Nanobody design against a Bacteroidota anti-sigma factor antagonist

The nanobody covers a patch of helices and loops on this Bacteroidota anti-sigma factor antagonist, where hydrophobic side chains lie among serines, an arginine and a lysine. Nothing here is measured: all structures and binding effects are computational predictions.

Target sequence: MNITESKAGEINIVSIEGRLDTTNYGELEHHLSSLTDNDEVQILLDLSQLEYISSSGLRILLMFLKKIKAAEGRFMLCSMSNDIKEIFEISGFINIFEIFDDQEAALK

Starting nanobody: QVQLVESGGGLVQPGRSLRLSCAASGYTGTILSMAWYRQAPGKQRELVASIVGDEYPNYADSVKGRFTISRDNGKNTVYLQMNSLKPEDTAVYYCNVFELDYWGQGTQVTVSS

Predicted starting complex, target first:
Amino acid sequence: MNITESKAGEINIVSIEGRLDTTNYGELEHHLSSLTDNDEVQILLDLSQLEYISSSGLRILLMFLKKIKAAEGRFMLCSMSNDIKEIFEISGFINIFEIFDDQEAALK
Amino acid sequence: QVQLVESGGGLVQPGRSLRLSCAASGYTGTILSMAWYRQAPGKQRELVASIVGDEYPNYADSVKGRFTISRDNGKNTVYLQMNSLKPEDTAVYYCNVFELDYWGQGTQVTVSS
Repeated sequence: MNITESKAGEINIVSIEGRLDTTNYGELEHHLSSLTDNDEVQILLDLSQLEYISSSGLRILLMFLKKIKAAEGRFMLCSMSNDIKEIFEISGFINIFEIFDDQEAALK
Repeated sequence: QVQLVESGGGLVQPGRSLRLSCAASGYTGTILSMAWYRQAPGKQRELVASIVGDEYPNYADSVKGRFTISRDNGKNTVYLQMNSLKPEDTAVYYCNVFELDYWGQGTQVTVSS
């Protein structure tokens, strides 16, 4: 799994490539904790290269959604493949997050 | 060994209510997401409602405003309150745990006059 970060204005873009599962969710947790601990709470998670997400990965997303909302920030997702959308639908996560078709839609 | 046990189904008249429950046993952690699906004869299984934790319910459009999913805090039991039942709600109802491919035997709900 590869994680890259970039910035568009005040929004931190975190891009995930590969699989997010029980073997590596801590890497994403580390990146997101680093942002939130420095009060960077405007976050866009780009899922365009995400191939798979497990329940462990979903737990991390939920944890940071709650943390970012408590800090009055914004946690956005974009560019989900159909396979990832299906996982979000069957898990019940699809309606919890702000989800956009791509970065352009999220950044307006 | 995880077991899912659905209960609360039956034969009811249109406009009446039923409450389904599903208890998960043999699971040592906290289940992230639980759901109700239904399958009518000759149809594909469809999602009816799901809940993440005890705070984030989601509903199929066909049941919004009539059905309510809930979950006991700290327990692995999920409920489906089904109000204003219609004949098209007739199906076998299954509970499911998202991260695992665990399904119960289902409970039959029949709505007819």

Numbering runs sequentially along each chain, and residues are the binder's unless assigned to the target. Each trial mutates the baseline, the best design so far.

1. Leu32 in CDR1 and Phe98 in CDR3 both touch target Ser55 and Leu58, while Glu99 forms a salt bridge with target Arg59. Is L32K/F98Y/E99S expected to enhance or reduce affinity? Result: Expected to reduce it greatly. No reliable pose emerges; burying polar groups and removing a salt bridge may both contribute.

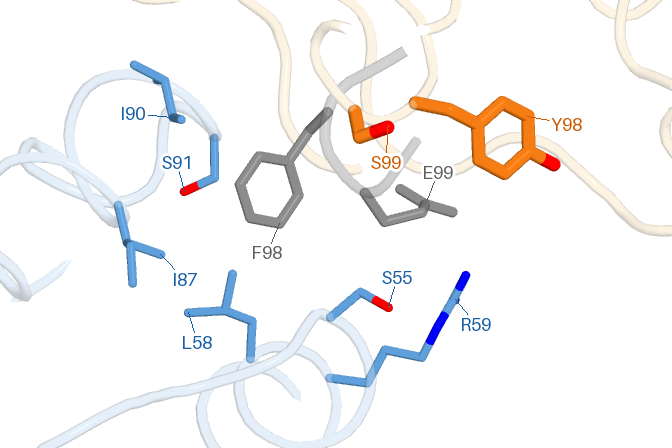
F98Y/E99S overlaid on the baseline pose near target Arg59 and Ile90, with old side chains gray, new ones orange and target residues blue. In every panel, a dashed line is a polar contact in that particular model; only those that persist from model to model count as bonds in the text.

2. Leu32 meets target Phe93, Ser50 grazes target Gly92, and Tyr56 in CDR2 lies against target Leu62, Lys66 and Ile96. Any binding benefit from L32I/S50G/Y56R? Result: None; it is a predicted liability. The placement is uncertain, but target Lys66 could repel the arginine.

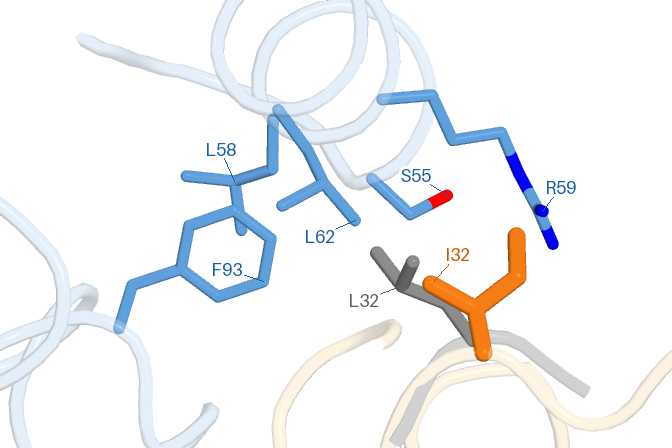
L32I overlaid on the baseline pose near target Leu58 and Phe93.

3. Leu32 and Phe98 share target Leu58, and Glu99 pairs with target Arg59. Does L32F/F98I/E99G push affinity up or down? Result: Neither, the prediction suggests. The binder shifts: Phe32 reaches target Leu62, Ile98 retains target Ile90 and Ser91, and Ser33 switches its hydrogen bonding to target Ser55. New contacts may offset the lost salt bridge. The baseline stays.

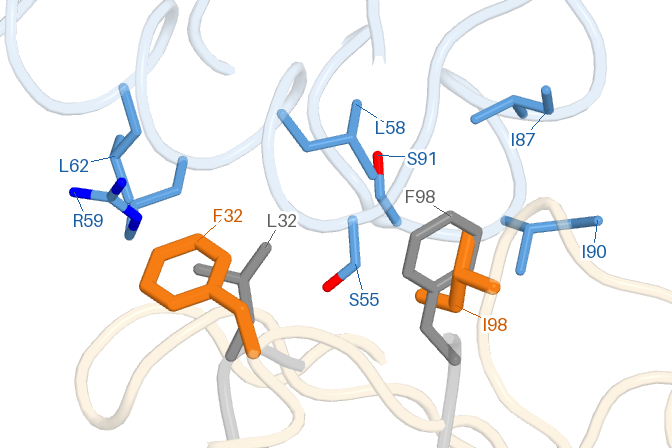
L32F/F98I with target Leu58, Leu62 and Ile90.

4. Ile31 brushes target Arg59, while Leu32 and Phe98 cover the hydrophobic patch. Should I31T/L32K/F98T enhance or reduce affinity? Result: It is expected to reduce it. Without a dependable pose, lost hydrophobic packing is only a plausible cause.

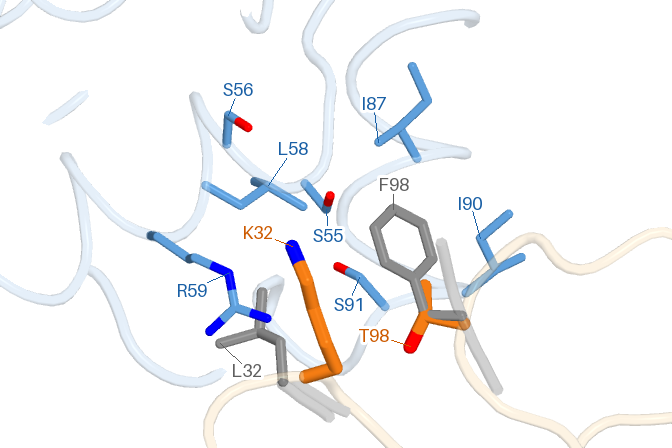
L32K/F98T overlaid on the baseline pose near target Leu58, Arg59 and Ile90.

5. Ser33 in CDR1 hydrogen-bonds to the backbone of target Ser91. Any benefit from S33G? Result: None; predicted binding weakens. The new contacts are uncertain, but glycine lacks the hydroxyl and may loosen the loop.

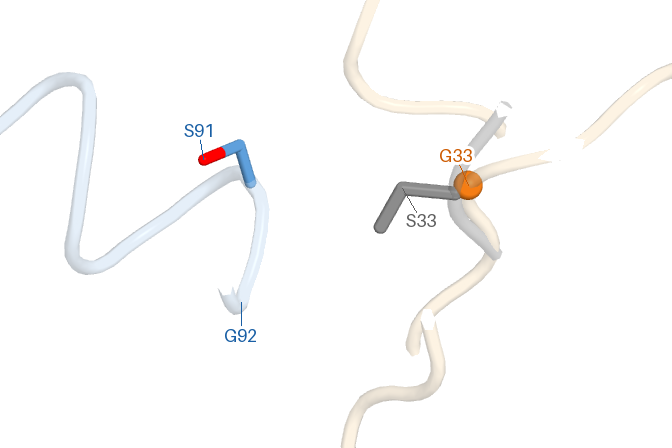
S33G overlaid on the baseline pose beside target Ser91 and Gly92.

6. Leu32 nestles among target Ser55, Leu58, Arg59 and Phe93. Does L32F alone move affinity up or down? Result: Down, by prediction, with no settled pose. The ring may be too bulky unless neighbouring residues also change, as in trial 3.

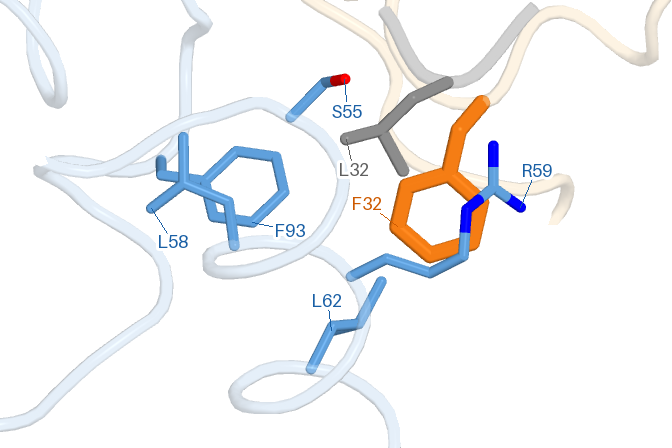
L32F among target Leu58, Arg59 and Phe93.

7. Ser33 sits directly against target Ser91. Is S33K expected to enhance or reduce affinity? Result: Expected to reduce it. The geometry is unresolved, but since glycine also loses, this position probably suits a small hydrogen-bonding side chain.

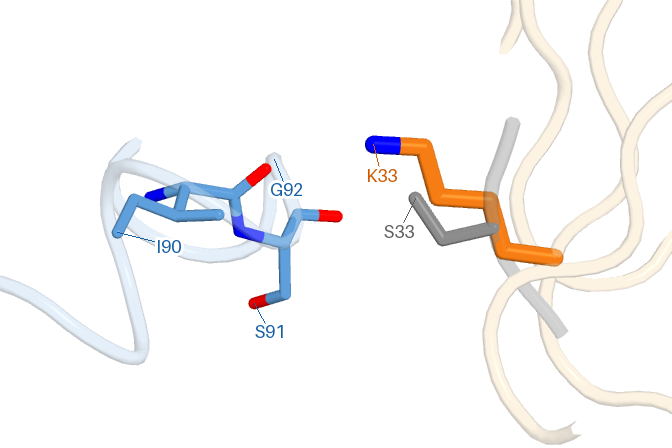
S33K beside target Ile90, Ser91 and Gly92.

8. Leu32, Phe98 and Glu99 all contact target Ser55. Any binding benefit from L32I/F98I/E99Q? Result: None; it is a computed liability. No pose is trustworthy. Both isoleucines are hydrophobic, so altered shape or glutamine's lack of charge may be responsible.

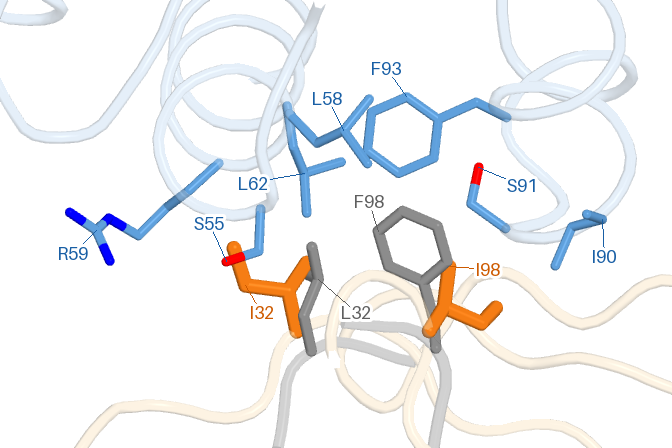
L32I/F98I near target Leu58, Ile90 and Phe93.

9. Ser50 in CDR2 only skims target Gly92. Does S50N push affinity up or down? Result: Up, in the prediction, and S50N joins the baseline. Asn50 lightly touches target Ser91 and Gly92, while Phe98 loses target Ile87. These contacts do not explain the gain.

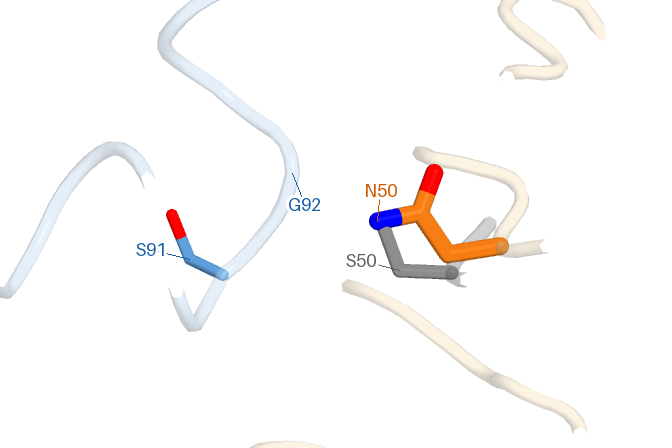
S50N beside target Ser91 and Gly92.

10. Val52 and Tyr56 both touch target Leu62 and Ile96; Asp54 has no lasting partner. Should V52I/D54T/Y56F strengthen or weaken binding? Result: It is expected to weaken it. Ile52 loses target Ile96, Phe56 loses target Lys66, and Thr54 remains free. Valine's size or tyrosine's hydroxyl may suit this surface better.

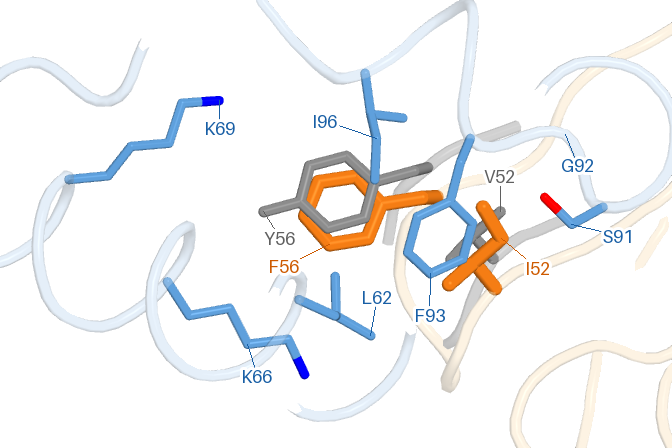
V52I/Y56F with target Leu62, Lys66 and Ile96.

11. Thr30 makes a backbone hydrogen bond to target Arg59, Tyr56 covers target Ile96, and Phe98 covers target Ile90. Any benefit from T30Y/Y56L/F98G? Result: None; the predicted loss is large. No clear pose forms, perhaps because two rings that supply packing are gone.

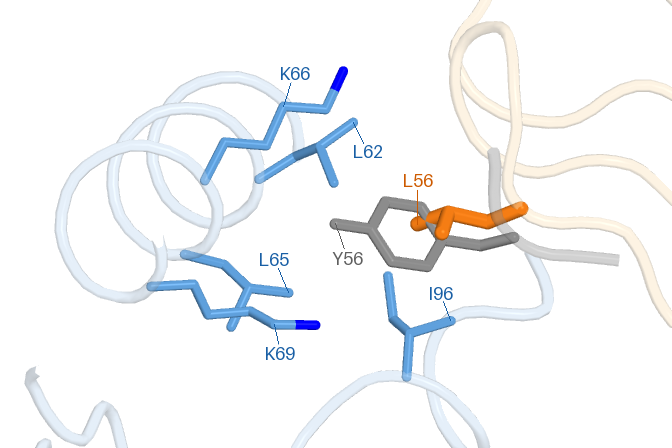
Y56L near target Leu62, Lys66 and Ile96.

12. Leu32 rests on target Leu58, Arg59 and Phe93. Does L32M send affinity up or down? Result: Down, as computed. Methionine keeps those partners and adds target Leu62, so contacts alone do not explain the loss. Ordering its more flexible chain may carry a cost.

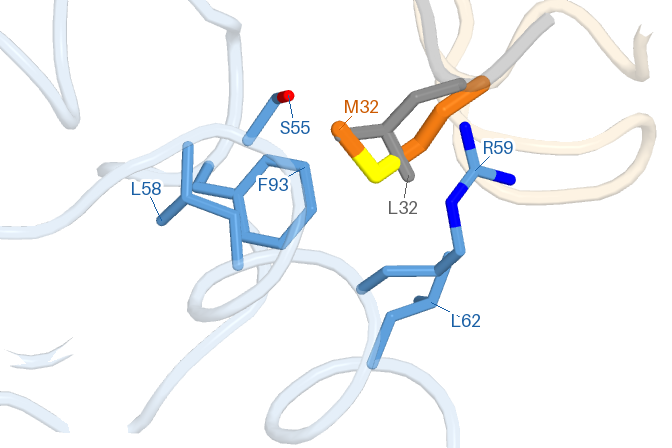
L32M among target Leu58, Arg59, Leu62 and Phe93.

13. Asn58 in CDR2 hydrogen-bonds to target Asn95. Is N58Y expected to enhance or reduce affinity? Result: Expected to enhance it, so N58Y joins S50N in the baseline. Tyr58 lies against target Asn95 without the hydrogen bond, and Phe98 regains target Ile87. The ring's broader surface may outweigh the lost bond.

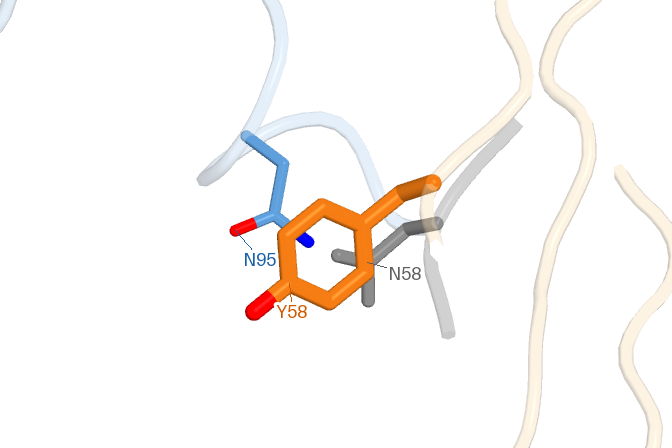
N58Y beside target Asn95.

14. Leu32 contacts target Phe93, Tyr56 meets target Lys66, and Tyr58 meets target Asn95. Any binding benefit from L32F/Y56K/Y58D? Result: None; it is a major predicted liability. The pose is undetermined. L32F already loses alone, and exchanging two tyrosines for charged residues may compound that.

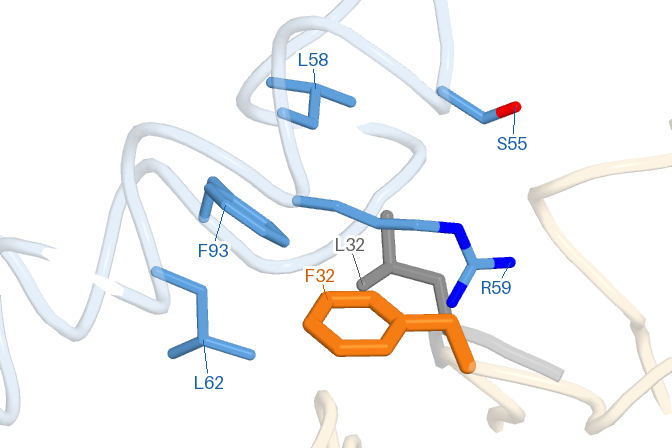
L32F overlaid on the baseline pose near target Leu58 and Phe93.

15. Asn50 grazes target Ser91, Asp54 lacks a steady partner, and Phe98 spans target Leu58, Ile87 and Ile90. Does N50K/D54W/F98L push affinity up or down? Result: Far down, by prediction, with no credible pose. Lysine may crowd the interface, or leucine may underfill the ring's space.

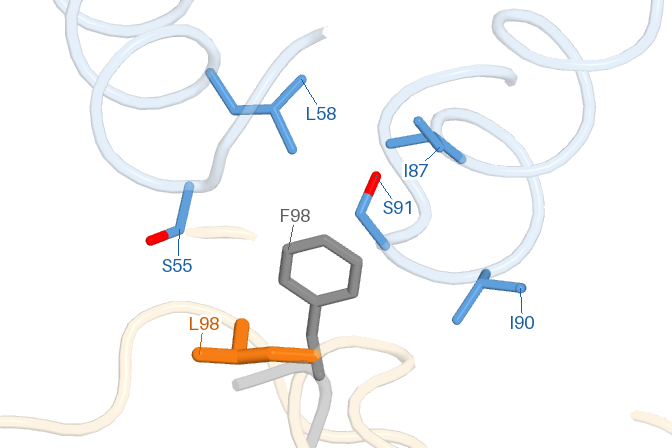
F98L overlaid on the baseline pose near target Leu58, Ile87 and Ile90.

16. Gly53 in CDR2 just reaches target Leu62, Tyr58 leans on target Asn95, and Asp101 in CDR3 makes no consistent contact. Should G53E/Y58N/D101S enhance or reduce affinity? Result: It is expected to enhance it greatly, and this becomes the baseline. Glu53 packs against target Leu62 and forms a salt bridge with target Lys66, while the restored Asn58 hydrogen-bonds to target Asn95. Asn50 now bonds to the backbone of target Glu89 and Ile90. Glu99 trades its salt bridge for a bond to the backbone of target Ser55, and Ser101 stays free. The new charge pair plausibly helps, but no mutation is tested alone here.

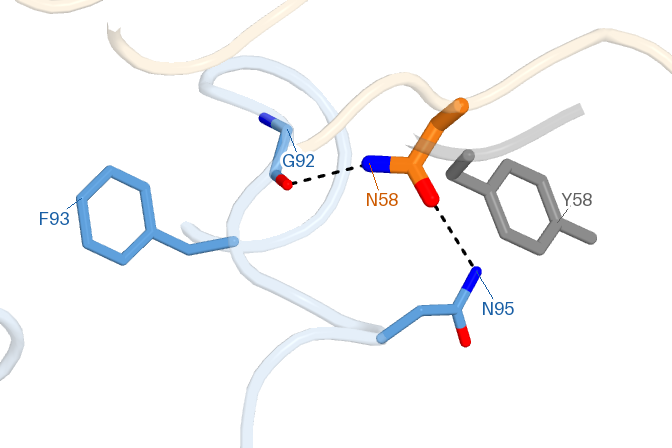
Y58N with target Gly92, Phe93 and Asn95.

17. Thr30 in CDR1 holds target Arg59 through a backbone hydrogen bond. Any benefit from T30S? Result: No predicted benefit and no harm, so Thr30 stays. Serine keeps that bond and adds another to the same arginine, perhaps worth little in competition with water.

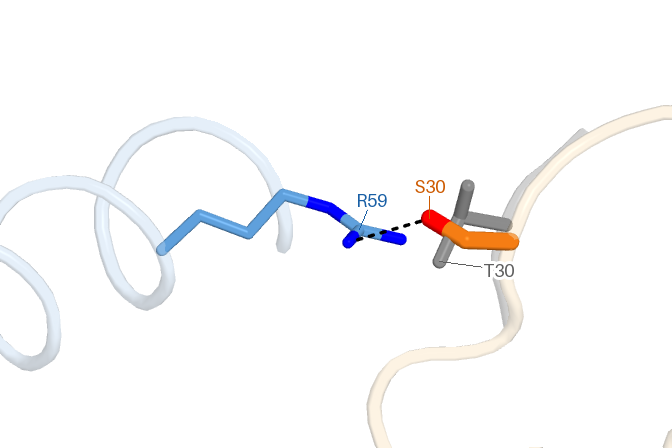
T30S beside target Arg59.

18. Tyr56 lies across target Leu62, Lys66 and Ile96. Does Y56K move affinity up or down? Result: Down, in the prediction. Lys56 only brushes target Gly92, Asn95 and Ile96, although Glu55 picks up packing against target Leu62 and Ile96. A flexible cation probably replaces the ring poorly on a hydrophobic surface beside a lysine.

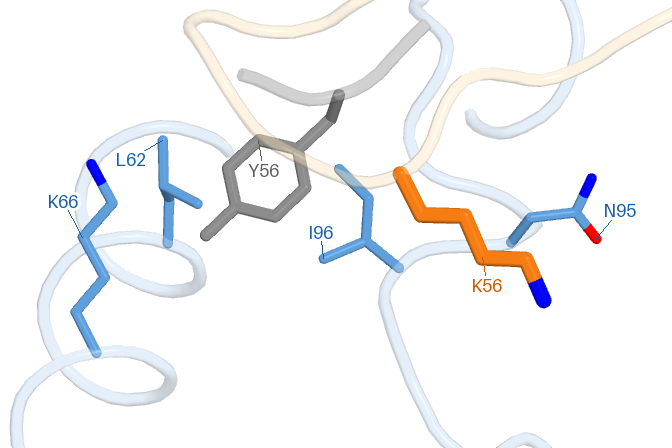
Y56K near target Leu62, Lys66 and Ile96.

19. Thr30 bonds to target Arg59, Leu32 contacts target Leu58 and Phe93, and Glu99 bonds to target Ser55. Is T30V/L32Y/E99R expected to enhance or reduce affinity? Result: Expected to reduce it greatly. Val30 loses steady contact, Tyr32 keeps only target Arg59, and Arg99 turns to target Tyr52 and Ile53. These new partners apparently cannot replace the lost packing and hydrogen bonds.

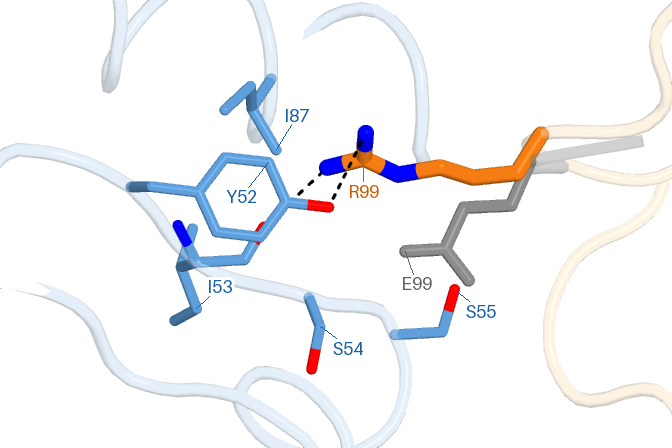
E99R with target Tyr52, Ile53 and Ser55.

The best design comes from trial 16. It differs from the start by S50N/G53E/D101S and is predicted to bind far better, with a confidently modelled interface.

Final nanobody: QVQLVESGGGLVQPGRSLRLSCAASGYTGTILSMAWYRQAPGKQRELVANIVEDEYPNYADSVKGRFTISRDNGKNTVYLQMNSLKPEDTAVYYCNVFELSYWGQGTQVTVSS

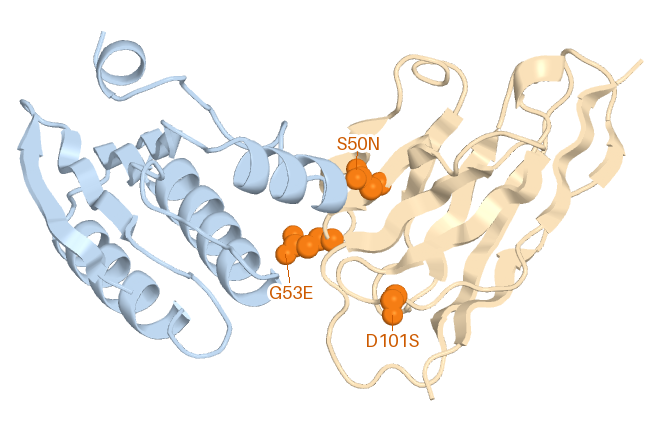
The whole final complex, with the target pale blue, the binder pale orange and side chains that differ from the start as orange spheres.

Against this target, the predictions favor closely fitted hydrophobic side chains: Leu32 on target Leu58 and Phe93, Phe98 on target Ile87 and Ile90, Val52 on target Phe93 and Ile96, and Tyr56 on target Leu62 and Ile96. Support for Val52 and Phe98 is less direct, since neither is mutated alone.

Around that core, they favor acidic Glu53 and Glu55 beside target Lys66, along with hydrogen bonds from a small Ser33 to target Ser91, from Asn50 to target Glu89 and Ile90, and from Glu99 to target Ser55. Position 30 accepts threonine or serine, and position 58 can meet target Asn95 with asparagine or tyrosine. The predictions argue against lysine at 33 or 56, glycine at 33, and a bulkier or more flexible side chain at 32 on its own.